# Binder mutations and predicted binding to MraZ

The target was the transcriptional regulator MraZ from Bacteroidota.

Target sequence: MTGFLGEFEATIDAKGRFLLPAGFKKQLQPEDADRFVINRGFEKCLSLYPLSSWSPLAEKINALNDFDPKTRAFKRYFLNGATLVEPDSAGRLLLPANLKEYALLEKDIVLVPAGNRMEIWNTTKYKEFFDSFSPESFSDLAAQVMGGV

Starting minibinder (65 residues): SDDPMLFFVDEVMIPVLETGRSEEPRRKIEERLARALREEGGFAKARAYAAFLEILDELDREAAQ

Modelled complex:
């Protein structure tokens, strides 16, 4: 398996939980089914990792030299707020409130694949962001940087 | 690595943190972005690579201050 496939819509309930989509769960290895890490994404989104995908990243980052201030800042940026979450008996994950606020999550969310993790987005913001990565959008940005048209 | 996050850690952030220079990491990201834009189903990878370029731009601005 070279990564997750499919986009999955979900809704956050009044307690801040969402049901893990069946299509996503079907792609998990047995050892990944019950332990996940959620942290801030690089955009206004969250990253959802099976623990087996998180652990190699965390190991590499934790091994970085602690004496360099830029390295410590990066380690804090990447690791701070990362939260181990386990689905409840109904298959729902609780989204930590601070992470929901970071990603501007509302009732409607979408889970989208990003290699060996999923991203969790506000559905409206994901649609807006989608256009910025089209070949046309990228070409427009390059032209704008080079003086327009 | 084909995983954008492992690539970002190994090939971008570690070299940038070690050397203070972003030219070669930026070139590698651009190559991967171009490839992802040509692939079927490559949109998620392309988004990741574009985000990595934005992070390097922010780091370069901070270094210039």
């Amino acid at each position: 398996m070279t990564g997750f496939l499919g986009e999955f819509e979900a809704t956050i309930d009044a307690k801040g939980r969402f049901l893990l989509p069946a299509g996503f769960k079907k792609q998990l290895q047995p050892e990944d089914a019950d332990r996940f890490v959620i942290n801030r994404g690089f955009e206004k989104c969250l990253s959802l990792y099976p623990l087996s995908s998180w652990s190699p990243l965390a190991e590499k980052i934790n091994a970085l030299n602690d004496f360099d201030p830029k390295t410590r800042a990066f380690k804090r940026y990447f690791l701070n707020g990362a939260t181990l979450v386990e689905p409840d008996s109904a298959g729902r994950l609780l989204l930590p409130a601070n992470l929901k606020e970071y990603a501007l999550l509302e009732k409607d969310i979408v889970l989208v694949p990003a290699g060996n993790r999923m991203e969790i987005w506000n559905t409206t913001k994901y649609k807006e962001f989608f256009d910025s990565f089209s070949p046309e959008s990228f070409s427009d940005l390059a032209a704008q940087v080079m003086g327009g048209v | 690595s084909d995983d954008p996050m492992l690539f970002f850690v190994d090939e971008v952030m570690i070299p940038v943190l070690e050397t203070g220079r972003s030219e070669e990491p930026r070139r590698k990201i651009e190559e991967r972005l171009a490839r992802a834009l040509r692939e079927e189903g490559g949109f998620a990878k392309a988004r990741a690579y574009a985000a990595f370029l934005e992070i390097l731009d922010e780091l370069d601005r901070e270094a210039a201050q």

All structures and binding changes described here were computed, and none was measured.

## 1. L6E/L17M

The verdict on the binder mutations L6E/L17M was essentially unchanged predicted binding, so the starting sequence remained the template, the best design so far on which the next was built. Binder L6 had packed against target L57 and K60, whereas E6 only grazed L57 and N116. Further along helix 1, M17 kept the leucine's contacts with target K70 and T71 but lost F74. New polar contacts, from binder D3 to target N116 and binder D60 to target K70, may have offset the lost packing.

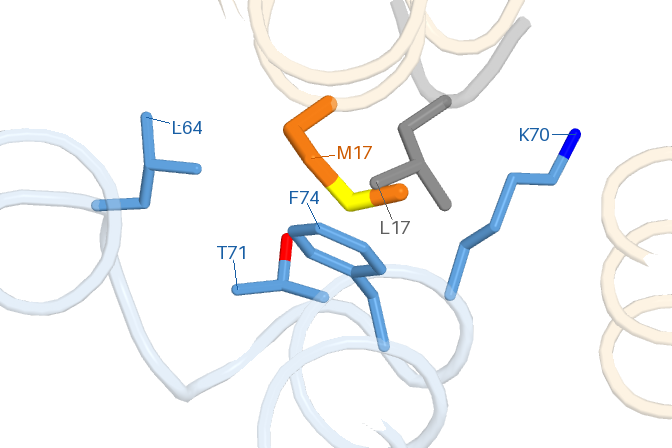
L17M near target L64, K70, T71 and F74, with the old side chain in gray, the new one in orange and target residues in blue. Only one of the repeated predictions is pictured each time, with dashes for its possible hydrogen bonds; the text goes by what most predictions agree on, which may be fewer bonds.

## 2. M5I/F8K

In the M5I/F8K design, predicted recognition of the target was poorer. In helix 1 of the template, M5 lay among target F42, L57, F78 and R117, and binder F8 also rested on F42. The variant could not be placed reliably. A branched side chain and a charge could each disturb this largely nonpolar patch, but their effects were not separated here.

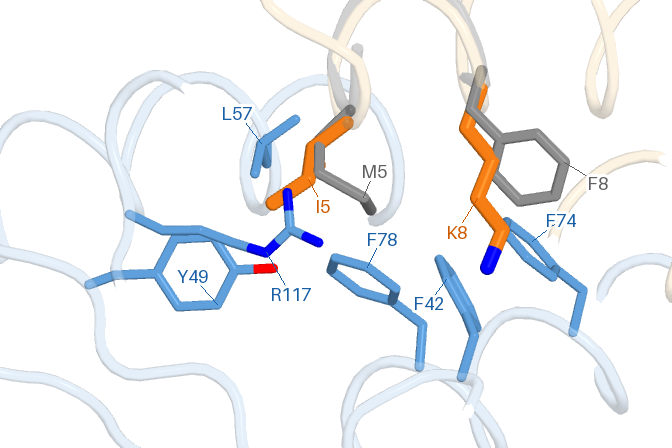
M5I/F8K overlaid on the template's pose, with target F42, Y49, L57, F74, F78 and R117.

## 3. F52V

F52V weakened the modelled interaction with the target. Binder F52, in helix 3, had packed against target F42, and no dependable pose emerged with valine. The shorter side chain probably could not replace the contact between the two aromatic residues.

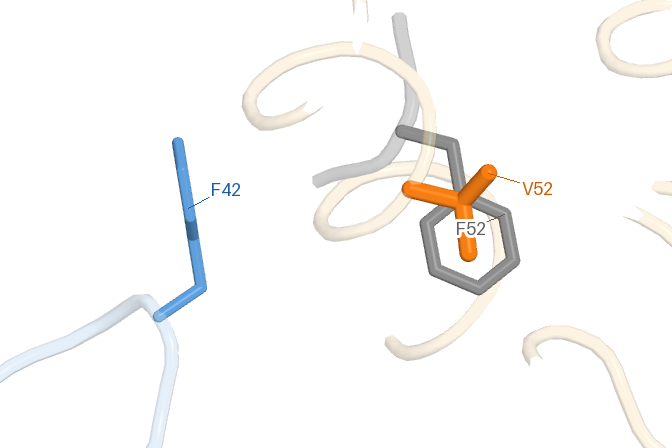
F52V beside target F42.

## 4. L37E

For L37E, the prediction was about the same binding, and the template was kept. Neither leucine nor glutamate at this helix 2 position touched the target consistently, which may explain why the charge was tolerated. Elsewhere, binder I14 lost its contact with target L64 at no evident cost.

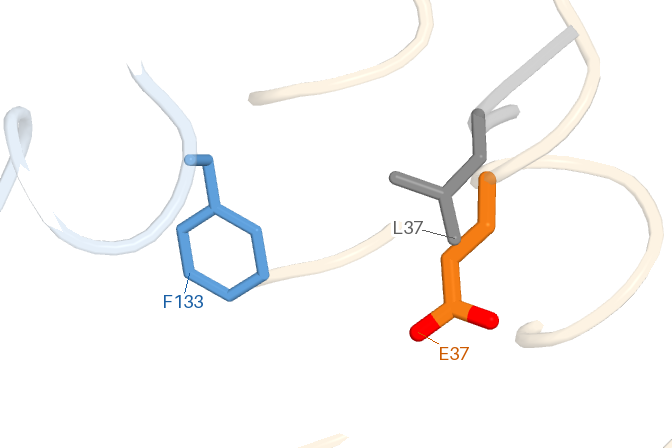
L37E shown with target F133.

## 5. F8V

With F8V, computed recognition of the target was poorer. The mutation removed the helix 1 ring that had lain against target F42, and the binder's placement became uncertain. As at binder position 52, hydrophobicity alone appeared insufficient, suggesting a need for the reach or flat face of phenylalanine.

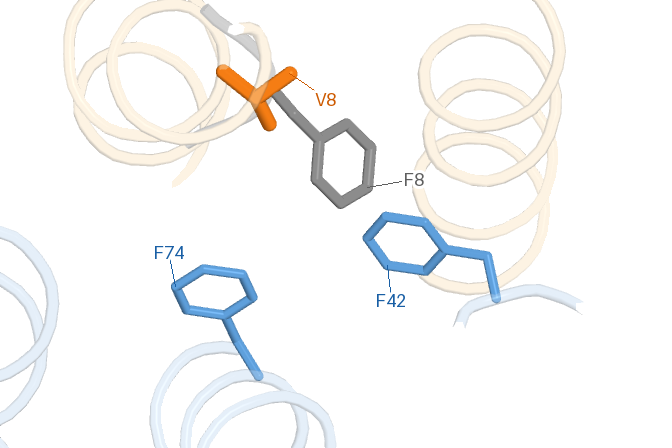
F8V with target F42 and F74.

## 6. L17R

The effect of L17R was a weaker predicted interaction. Binder L17 had contacted target K70, T71 and F74, while the arginine design gave no reliable complex. A long, positive side chain was plausibly a poor match for a partly nonpolar site next to a lysine.

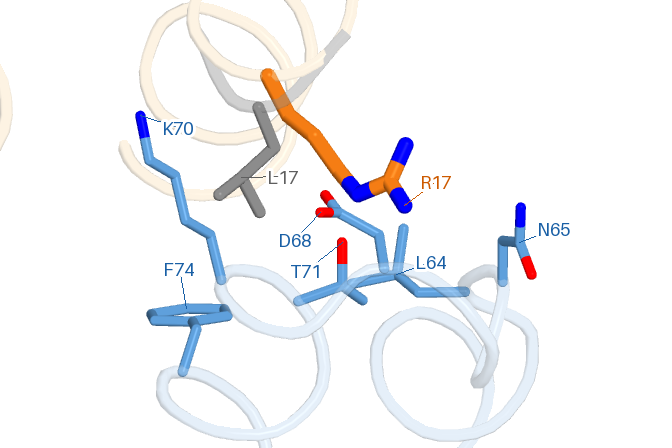
L17R overlaid on the template's pose, with target L64, N65, D68, K70, T71 and F74.

## 7. A48I/E54R

The verdict on A48I/E54R was greatly improved predicted binding, and this design became the template. Neither original helix 3 residue had made a steady contact with the target. Binder I48 now packed against target A114, and binder R54 formed a salt bridge with target E43. Binder D3 also gained packing and a hydrogen bond to the backbone of target N116.

The larger hydrophobic residue probably filled unused space, while the charge reversal gave a target glutamate a complementary partner. Neither mutation was tried alone, so the gain could be assigned only to the pair.

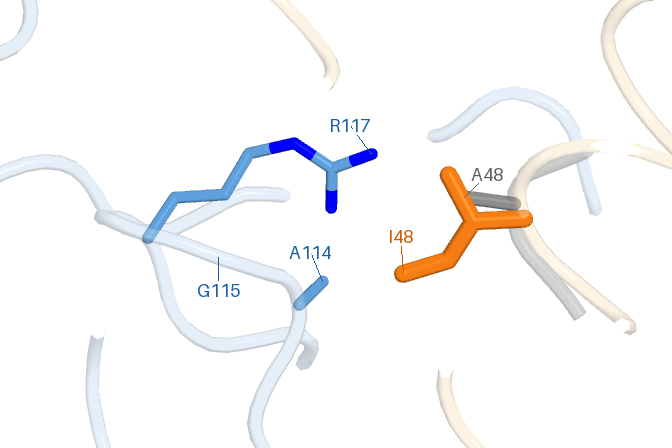
A48I with target A114, G115 and R117.

## 8. M5K/L37R

In the M5K/L37R design, predicted recognition was far poorer. Binder M5 had occupied the patch formed by target F42, L57, F78 and R117. Binder L37, which lacked steady contacts in the starting design, packed against target F138, L141 and A142 in this template. The variant had no trustworthy pose. Both mutations put charge into largely hydrophobic surroundings, and either could have caused the loss.

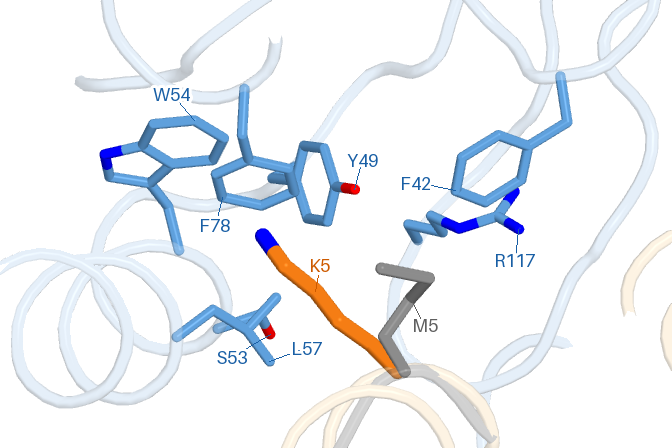
M5K overlaid on the template's pose, among target residues including F42, L57, F78 and R117.

## 9. R47K

R47K weakened the computed interaction. Like the arginine it replaced in helix 3, K47 formed a salt bridge with target E119 and packed against F129, so the contacts did not explain the loss. Arginine's broader, planar charged group may have fitted the site better.

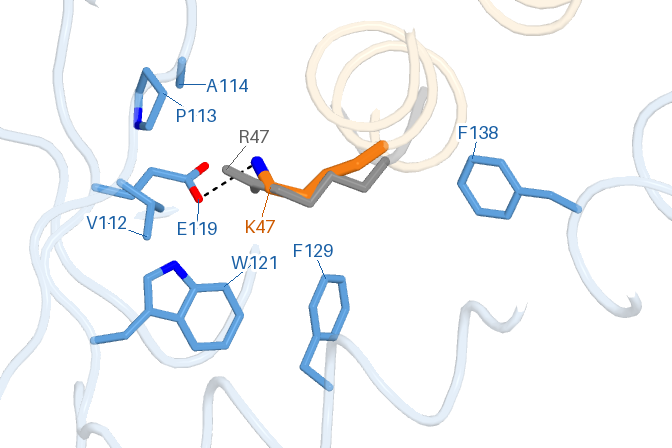
R47K among target residues including P113, E119, W121 and F129.

## 10. D10R/E30S

For D10R/E30S, the outcome was sharply reduced predicted binding. Binder D10 had formed a salt bridge with target K60, and binder E30, in helix 2, had packed against target V145. No reliable arrangement was found for the variant. Arginine presumably turned an attraction to the lysine into repulsion, although the shorter serine may also have contributed.

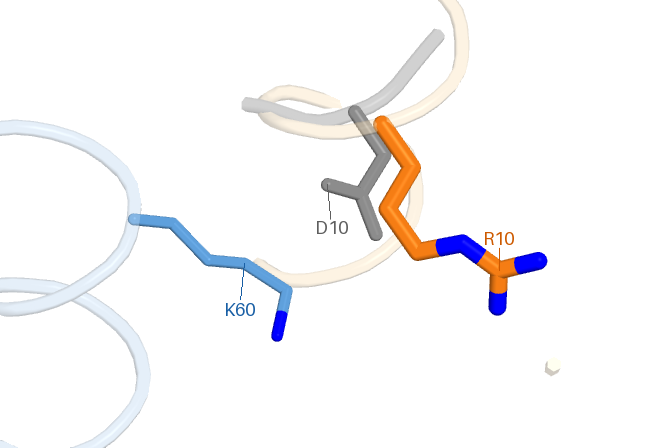
D10R beside target K60.

## 11. M13Y/I55R

With M13Y/I55R, modelled recognition of the target was much poorer. Binder M13 had rested on target F74 and binder I55 on target F42, and the altered binder could not be positioned with confidence. Tyrosine may have been too bulky and rigid for the first site, or arginine too polar for the second.

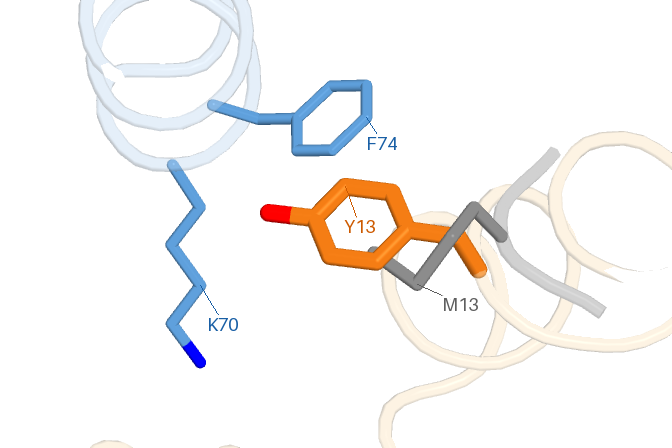
M13Y with target K70 and F74.

## 12. L6E

L6E on its own strengthened the predicted interaction and joined A48I/E54R in the template. Binder L6 had packed against target L57, whereas E6 only brushed L57 and N116. Binder M5 also lost its contact with target L57. These contacts did not account for the gain, though glutamate may have suited a position near the positive target K60. The neutral result in design 1 had involved both a different template and a second mutation.

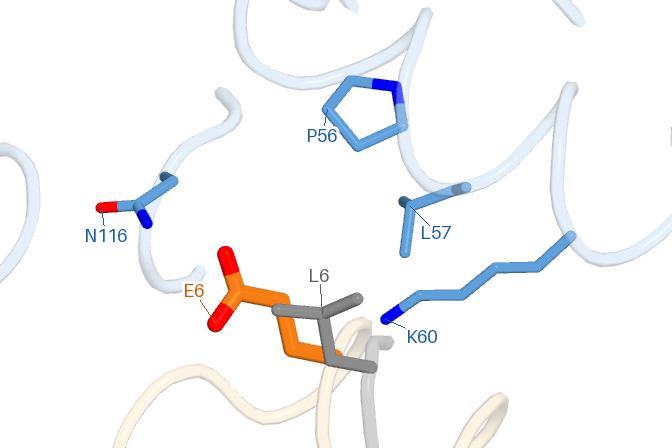
L6E with target P56, L57, K60 and N116.

## 13. F8K

The verdict on F8K was greatly reduced predicted binding. Binder F8 had packed against target F42, and the lysine design yielded no convincing pose. This mutation was therefore damaging without M5I, its partner in design 2, probably because it both removed the ring and brought a charge to an aromatic surface.

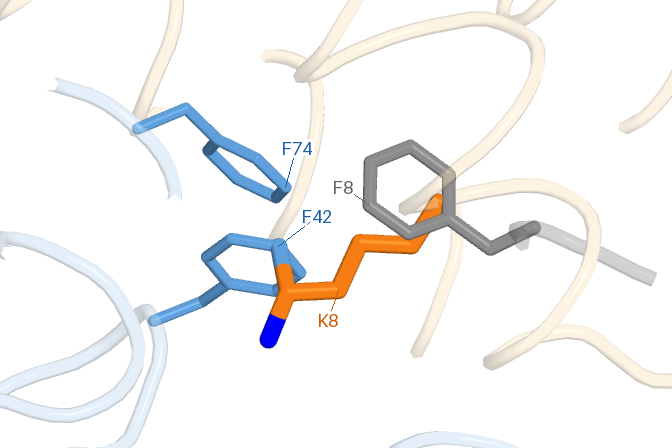
F8K with target F42 and F74.

## 14. L17A

In the L17A design, predicted recognition was better, and the mutation was carried into the template. Binder L17 had packed against target K70, T71 and F74. Alanine contacted target L64 and T71, and its backbone formed a hydrogen bond with target N65. Nearby, target K70 gained packing from binder V16 and a hydrogen bond from the backbone of binder G20. Binder M5 regained target L57, while binder D10 lost its packing against target K60 but kept the salt bridge.

The small side chain probably let this end of helix 1 settle close enough for backbone hydrogen bonding. That reading also fitted the absence of a gain in the designs with the longer methionine or arginine.

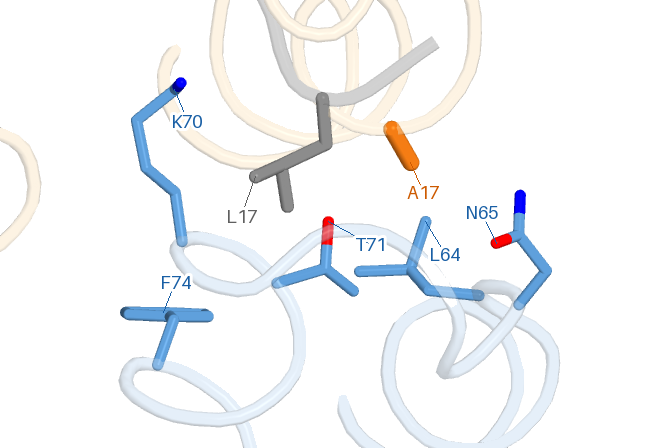
L17A with target L64, N65, K70, T71 and F74.

## 15. F8I

The effect of F8I was a weaker modelled interaction. In this template, binder F8 touched both target F42 and F74, whereas I8 made no lasting target contact. Binder F52 and L53 picked up contacts, but binder M5, L33 and R47 lost some of theirs. Together with the valine and lysine designs, this suggested that position 8 needed a large aromatic side chain.

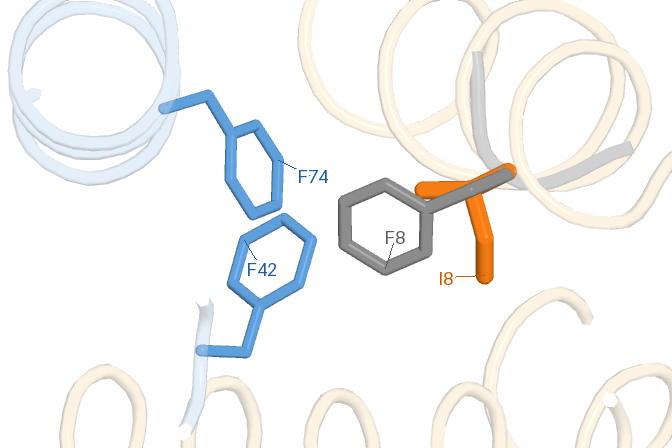
F8I with target F42 and F74.

## 16. F43M

For F43M, predicted binding was about unchanged, and the template kept its phenylalanine. Binder M43, in helix 3, preserved the contact with target F138 and added P135. Elsewhere, binder R47 lost its hydrogen bond to the backbone of target P113, and binder A51 lost contact with target E43. This position appeared to accept a flexible hydrophobic residue in place of a ring.

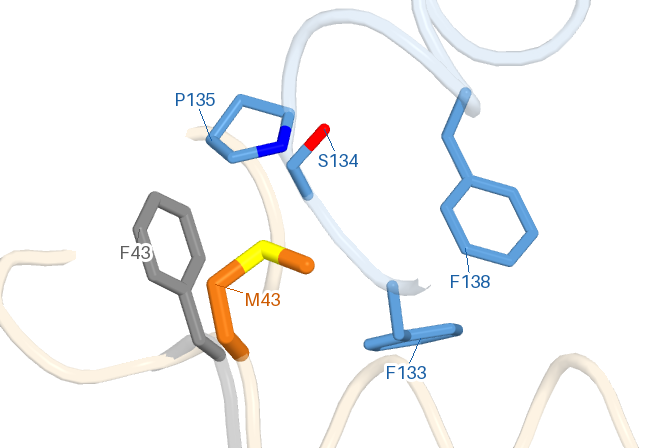
F43M with target F133, S134, P135 and F138.

## 17. V16R/L59V

With V16R/L59V, computed recognition of the target was poorer. Binder R16 still packed against target K70, as valine had, but brought a like charge close to it. In helix 3, V59 retained the leucine's contacts with target K70 and F74 but no longer reached A73. Among other shifts, binder A17 lost its packing against target L64 and T71. Repulsion, reduced packing or both could have been responsible.

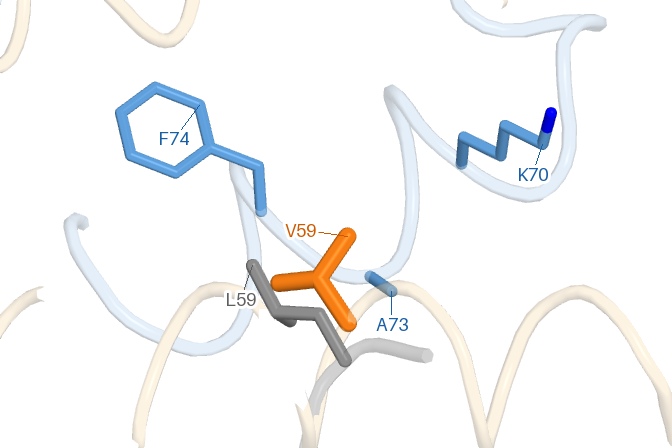
L59V with target K70, A73 and F74.

## 18. A63M

A63M weakened the predicted interaction. Near the end of helix 3, methionine kept the alanine's contact with target K70 and added P69, but binder I55 lost its packing against target Y77. The added bulk may have shifted the helix, trading a central contact for a peripheral one.

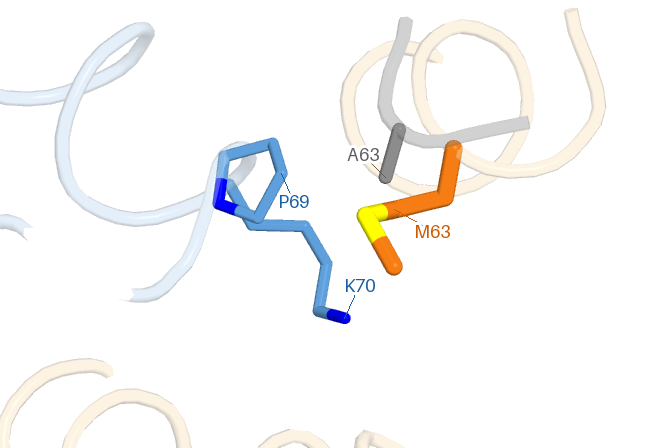
A63M beside target P69 and K70.

## Overall result and preferences of the target

The best design was design 14, which carried L6E/L17A/A48I/E54R. Its predicted binding was far better than that of the starting design, and its interface was modelled with confidence.

Final sequence: SDDPMEFFVDEVMIPVAETGRSEEPRRKIEERLARALREEGGFAKARIYAAFLRILDELDREAAQ

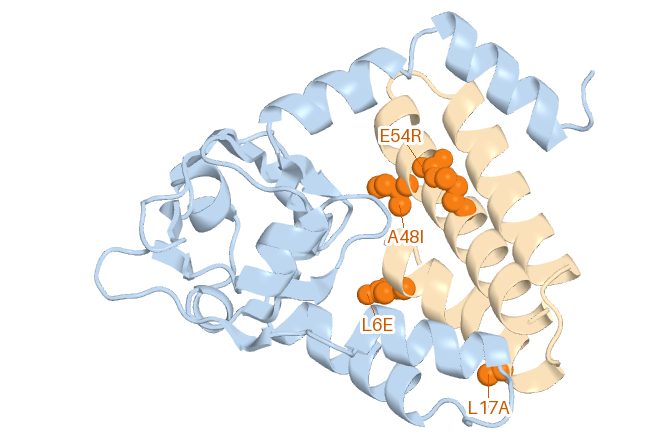
The whole final complex, with the target in pale blue, the binder in pale orange and side chains that differ from the start as orange spheres.

The predictions favored a hydrophobic binder face from helices 1 and 3 against target F42 and F74. Phenylalanine at binder positions 8 and 52 had the clearest support, since every replacement tried reduced predicted binding. Binder M5, M13, I55 and L59 extended this face, and binder L37 covered target F138 and A142, although these contacts were probed only by paired mutations. Binder position 43 accepted either phenylalanine or methionine.

Around that core, the predictions favored complementary charges: binder D10 with target K60, binder R54 with target E43, and binder R47, in preference to lysine, with target E119. The evidence for D10 and R54 came from double mutations, the latter alongside the hydrophobic I48 against target A114. Alanine was preferred at binder positions 17 and 63, and glutamate over leucine at position 6.

The changes to avoid, according to the predictions, were charges on the hydrophobic face, smaller side chains against target F42, positive residues facing target K60 or K70, and added bulk where the ends of helices 1 and 3 approached the target.